User: How can a small protein grip a site that mixes oily side chains, charged groups and exposed loop backbone? The target is an Actinomycetes 3-oxoacyl-[acyl-carrier protein] reductase, and my mutations are all in a 70-residue minibinder.

Target: MSDRVAVVTGAGRGLGAAIATTLHTAGHRVALLDLDGDSASAAAAALDPTGATAVGVRADVADPVELRTALRDAADQLGSPDVLVNNAGRTVPRSVWDIELDEWDDVLATNLRSVLVATRELAPAMRERGFGRVVNMASLAGQQGGLIAGAHYAASKAGIIVLTKVFAKDLAASGVTVNAVAPAAVRTPVMDDMDPAELARSTAGIPVGRLGRPEEVAELVGFLCREDAGYITGATVDINGGISMR

Starting binder: MSDEEPTASDLQRFIMDLLLEGDLDFLYDYHDEAEKAGAPLTMPGDLAFIRENMPGRYEVFRDRIAELKK

Computed backbone of the complex, before any changes:
Amino acid sequence: MSDRVAVVTGAGRGLGAAIATTLHTAGHRVALLDLDGDSASAAAAALDPTGATAVGVRADVADPVELRTALRDAADQLGSPDVLVNNAGRTVPRSVWDIELDEWDDVLATNLRSVLVATRELAPAMRERGFGRVVNMASLAGQQGGLIAGAHYAASKAGIIVLTKVFAKDLAASGVTVNAVAPAAVRTPVMDDMDPAELARSTAGIPVGRLGRPEEVAELVGFLCREDAGYITGATVDINGGISMR
Amino acid sequence: MSDEEPTASDLQRFIMDLLLEGDLDFLYDYHDEAEKAGAPLTMPGDLAFIRENMPGRYEVFRDRIAELKK
Repeated sequence: MSDRVAVVTGAGRGLGAAIATTLHTAGHRVALLDLDGDSASAAAAALDPTGATAVGVRADVADPVELRTALRDAADQLGSPDVLVNNAGRTVPRSVWDIELDEWDDVLATNLRSVLVATRELAPAMRERGFGRVVNMASLAGQQGGLIAGAHYAASKAGIIVLTKVFAKDLAASGVTVNAVAPAAVRTPVMDDMDPAELARSTAGIPVGRLGRPEEVAELVGFLCREDAGYITGATVDINGGISMR
Repeated sequence: MSDEEPTASDLQRFIMDLLLEGDLDFLYDYHDEAEKAGAPLTMPGDLAFIRENMPGRYEVFRDRIAELKK
């Protein structure tokens, strides 16, 4: 039985909630951080209504003071984290020619600086204990850019890929791994009602012939967090049904 | 070609392209807004719902769709 503590940011819904569920099912105690505190609390209660093994913590990851406070609160409630999943993200698909600089700064603060802040807060204790797992959610857009996705989103996700390598090198000797996951084409609940013919047309370019499920991404994250995954570090693992291959 | 308003089909293709590039947040926001409103969940080509309930995102999408059609 794993008795380790995990923190997931952006965990109130979507991939973050799926990741938190996968880690909790694997036996972790999980702190679910989200800007929407009610969503974080509801997602945590769905995992454990008693709060003994899952708690929600409100945090705006773009605010370094608020993020560090929330991480310390999570540690106070569940114990020092051995697992950190940086999933919180913000996107605006604005033209590269129209991005206002305050929007640029906010997207980078949310998506990229928060990874730096959270990792710097938790990794020293992981190093001291000789074990840690950090998984950073990048994106296909960070690998190749995107025509449609906002340039600041794509830049932030590319920065995550590079930052992953920096921390991985620094922490490797201490039994701490740092990896990124780059998803694309992952199914959301609203698409369950989509016309099958229309869905087939929209997904025709995906080699596996379908959208991925949030649980498939979450299982990859869970695998990277396993004790037996200690030889994988500094990697960015593509999970996109074959849309992009490197 | 849309001069001012995207068609429902234009909007749906744009949203699917975001998903295919790895941006999932709009669809989760749409799901949450539809549930709050008690509205039926439809594919994210429901132009009237998006314009009425998510006007900031609608304006960005409209402008990007017009740009991409050039």

Advisor: Each polar group the binder buries needs a partner to replace water, while nonpolar groups need a close fit. The structures and binding effects here come from computation, not measurement.

User: If R64Y goes into the binder, is the complex more or less stable?

Advisor: Less stable, by prediction. In helix 4, R64 hydrogen-bonds to the backbone of target P93, L147 and I148. Tyrosine probably cannot bridge those loops, though the variant cannot be placed reliably. The start remains the working design.

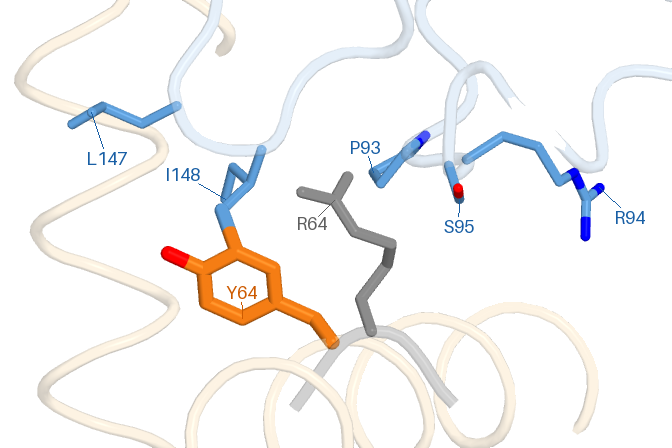
R64Y near target P93, L147 and I148, with the old side chain gray, the new one orange and target residues blue. The close-ups each come from a single predicted structure, whose polar contacts are dashed; the text follows the consensus of the predictions, so the two can differ.

User: So if I introduce M16E, does binding go down?

Advisor: No, predicted binding holds steady. Methionine in helix 1 lies against target M191, M194 and S202. Glutamate keeps only S202, but hydrogen-bonds to it, and binder D25 gains a salt bridge to target K157. These may offset the lost packing.

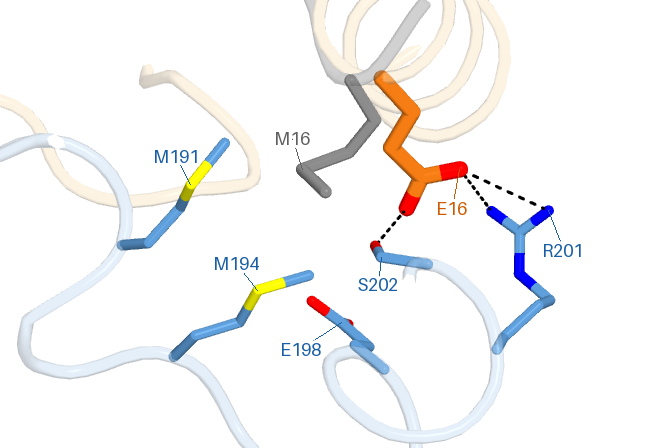
M16E beside target M191, M194 and S202.

User: Is L18M predicted to strengthen or weaken binding?

Advisor: Neither; predicted binding stays about the same. Both side chains reach from helix 1 to target P93 and I148, suggesting that either hydrophobic shape fits.

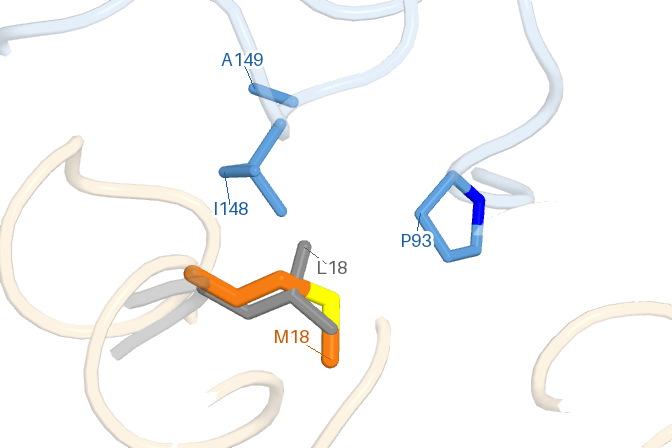
L18M with target P93, I148 and A149.

User: Does E21V make the binder bind better?

Advisor: No, modelled binding is about the same. At the end of helix 1, valine gives up glutamate's hydrogen bonds to the backbone of target L147, I148 and A149. It retains the main-chain bond to target A141 and packing against I148, which may explain the tolerance.

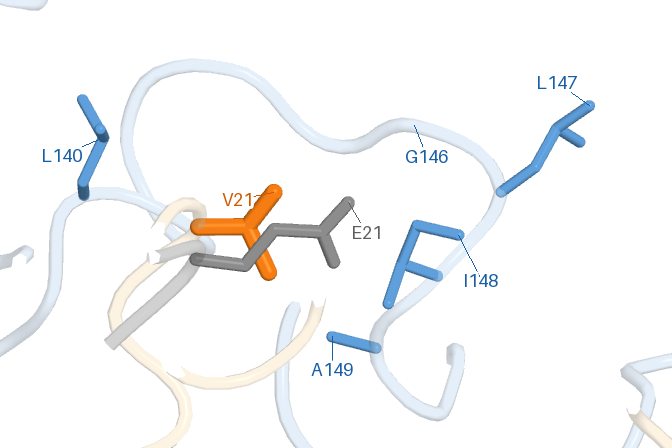
E21V along target G146 to A149.

User: Does G22Y+F61M compromise recognition of the target?

Advisor: No, predicted recognition is essentially unaffected. In the loop after helix 1, Y22 packs against target Y153, perhaps compensating for glycine's lost backbone hydrogen bond to it. In helix 4, M61 loses phenylalanine's contact with target P93. No mutation so far is kept.

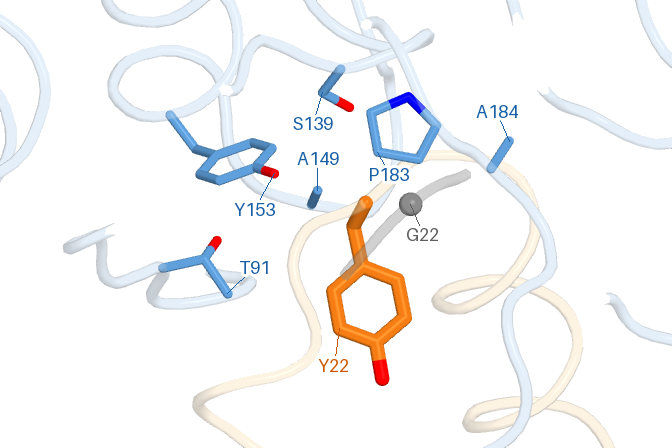
G22Y among target T91, S139 and Y153.

User: With V60K, would the complex be more or less stable?

Advisor: Less stable, as computed. V60 in helix 4 rests against target V92, P93 and R94. A long, positive side chain may suit neither the nonpolar patch nor the nearby arginine, but there is no dependable pose to confirm that. Valine stays.

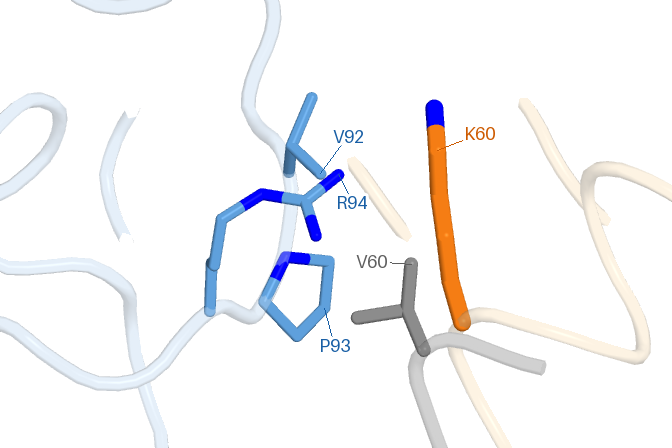
V60K beside target V92, P93 and R94.

User: If I introduce L68M, does binding drop?

Advisor: No, it is expected to hold steady. Near the end of helix 4, leucine touches target L147 and I148, while methionine reaches only I148. That smaller hydrophobic contact seems sufficient, but the working design is unchanged.

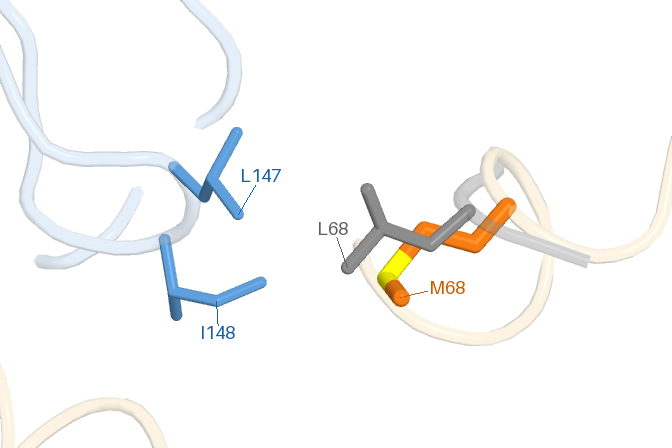
L68M next to target L147 and I148.

User: Should R64Y+L68I strengthen or weaken binding?

Advisor: It is predicted to weaken it. Both positions originally contact target L147 and I148, and the new arrangement is uncertain. R64Y is the likelier cause, since it hurts alone, although L68I has no separate test. Neither is kept.

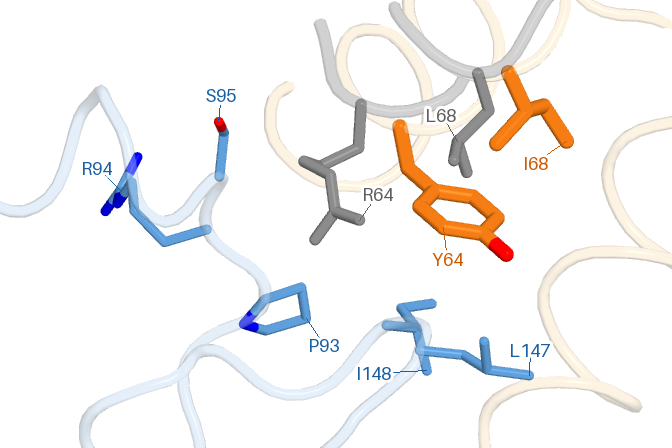
R64Y+L68I near target P93, S95, L147 and I148.

User: Does Y30L+D46Y improve binding?

Advisor: Yes, predicted binding goes up. In helix 2, Y30 lies against target V190, which leucine only grazes. In helix 3, D46 has no stable contact, whereas Y46 reaches V190. Binder T42 and M43 also gain contacts with target D193. The ring may cover valine better from its new position, but neither mutation can be credited alone. This becomes the working design.

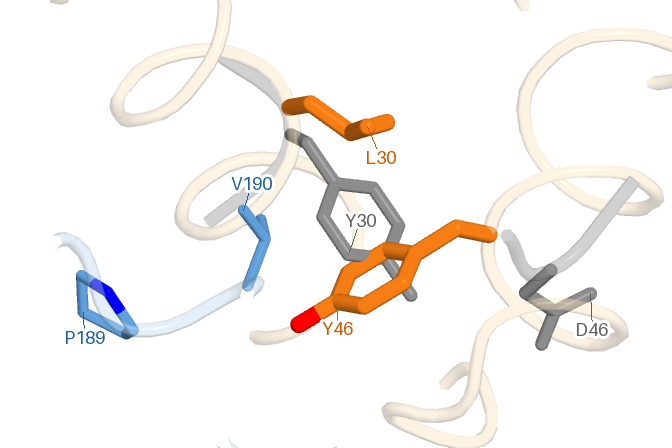
Y30L+D46Y near target P189 and V190, with the old binder overlaid on the new pose.

User: Does L18E+R64Q compromise recognition?

Advisor: Yes, modelled recognition suffers. E18 keeps target I148 but loses leucine's contacts with P93 and A149. Q64 also touches I148, without arginine's packing against target S95 or its bond to the L147 backbone. Charge on a nonpolar patch, the lost bond, or both could be responsible. The pair is dropped.

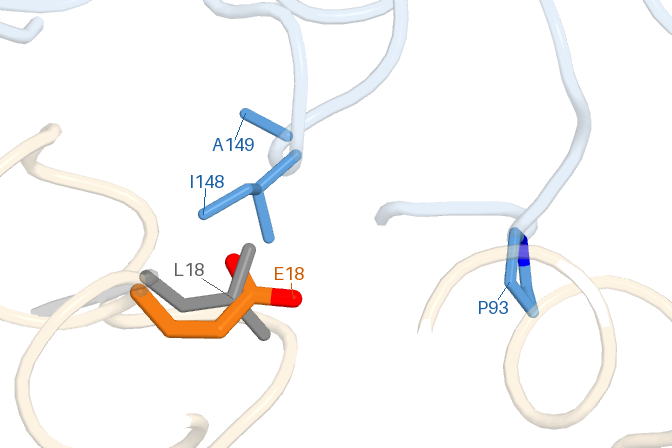
L18E with target P93, I148 and A149.

User: If L19A goes in, is the complex more or less stable?

Advisor: More stable, by prediction. In helix 1, alanine keeps the main-chain bond to target A185 while shedding leucine's packing against A185, M191 and L211. Elsewhere, binder L30 settles against target V190, and binder R64 bonds to the target's P93 backbone. Less bulk may let the binder seat better, though the local contacts alone do not explain the gain. L19A joins the working design.

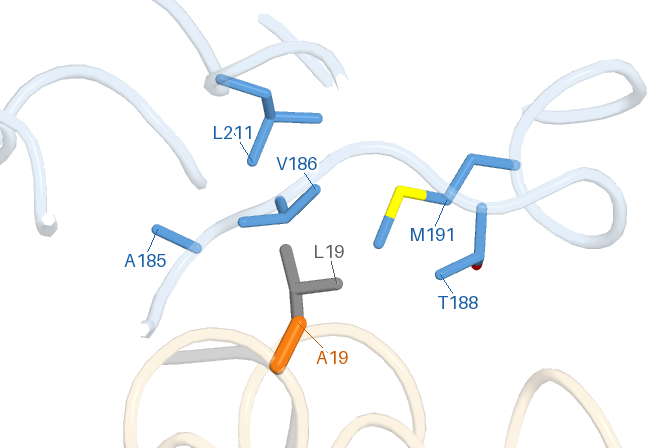
L19A among target A185, M191 and L211.

User: So with D25E+F26V, does binding go down?

Advisor: No, computed binding holds steady. In helix 2, E25 trades aspartate's contacts with target T91 and Y153 for a salt bridge to R13. V26 keeps phenylalanine's contact with target P93 and adds T91. The exchanges seem to balance, and neither is adopted.

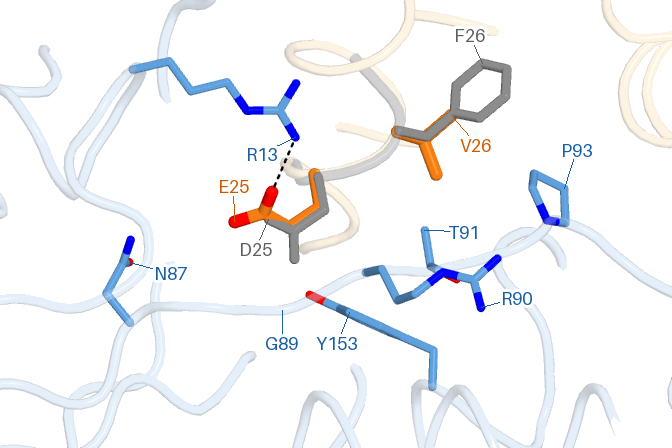
D25E+F26V near target R13, T91, P93 and Y153.

User: Is F14Y+V60N predicted to strengthen or weaken binding?

Advisor: Neither; the prediction is about the same. Y14 in helix 1 keeps target I148 but loses P93. N60 leaves target V92, P93 and R94, merely brushing I148. The contacts do not explain why this costs so little. The working design stands.

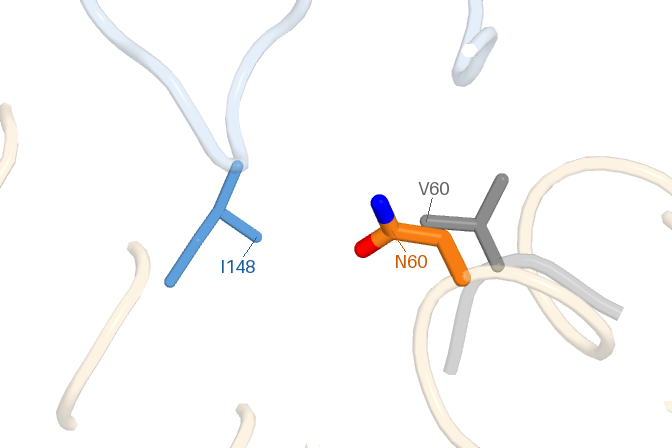
V60N near target I148, with the old binder overlaid on the new pose.

User: Does E21D+L41Y make it bind better?

Advisor: No, expected binding stays about the same. Though shorter, D21 preserves the carboxylate's bonds to the backbone of target L147, I148 and A149. Binder loop position 41 hardly reaches target D193 with either side chain. Neither is carried forward.

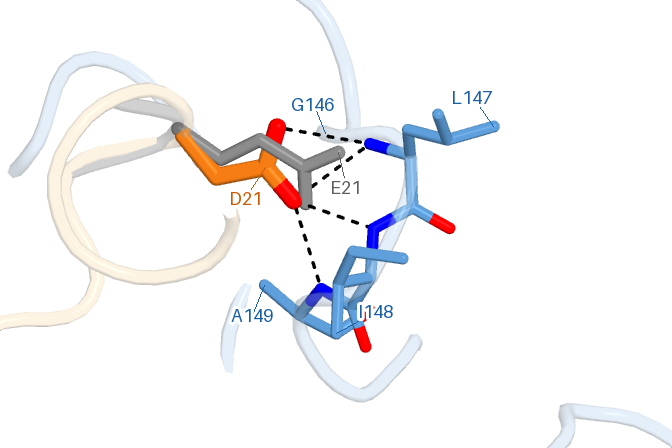
E21D along target G146 to A149.

User: Does R57V compromise recognition?

Advisor: No, predicted recognition improves. In helix 4, arginine has no lasting target contact, whereas valine meets target P93, whose nonpolar ring plausibly suits a compact hydrophobic partner. Helix 1 contacts also change, with binder Q12 gaining target D195 and E198. R57V is kept.

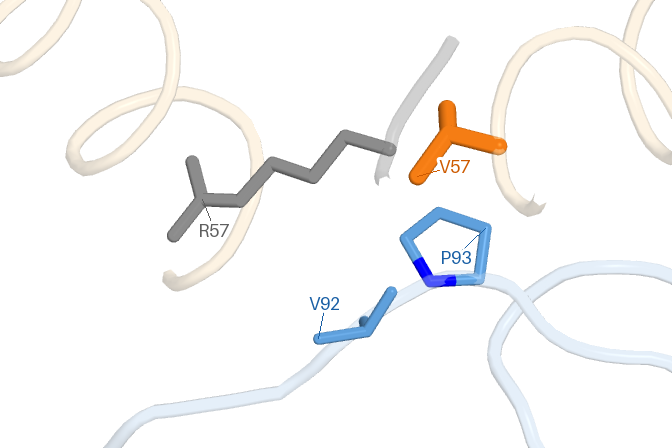
R57V beside target V92 and P93.

User: Which design is best overall, and what does this target want?

Advisor: The best carries L19A+Y30L+D46Y+R57V. Its predicted binding is far better than the start's, and its interface is confidently modelled.

Final binder: MSDEEPTASDLQRFIMDLALEGDLDFLYDLHDEAEKAGAPLTMPGYLAFIRENMPGVYEVFRDRIAELKK

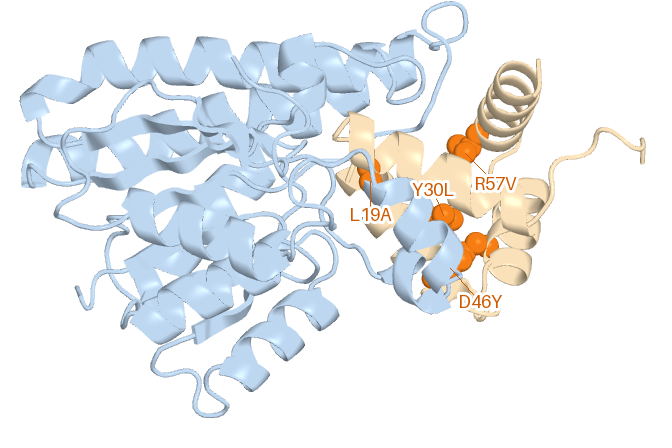
The final complex, with the target pale blue, the binder pale orange and the mutated side chains as orange spheres.

The predictions favor nonpolar cover for target P93 and I148, supplied by binder F14, L18, F26, V57 and V60, and for target V190, supplied partly by the L30 and Y46 pair. At binder position 19, they favor alanine over leucine, with the main chain bonded to target A185.

Polar contacts complete the modelled interface. Binder E21 bonds to the target's L147 to A149 backbone, though aspartate or valine is tolerated. Binder D25 meets target Y153 and K157, while binder D29 and D32 pair with target R13.

The predictions also favor keeping arginine at binder position 64, even though it only packs against target I148 in the final model, and avoiding R64Y, V60K and the L18E+R64Q combination.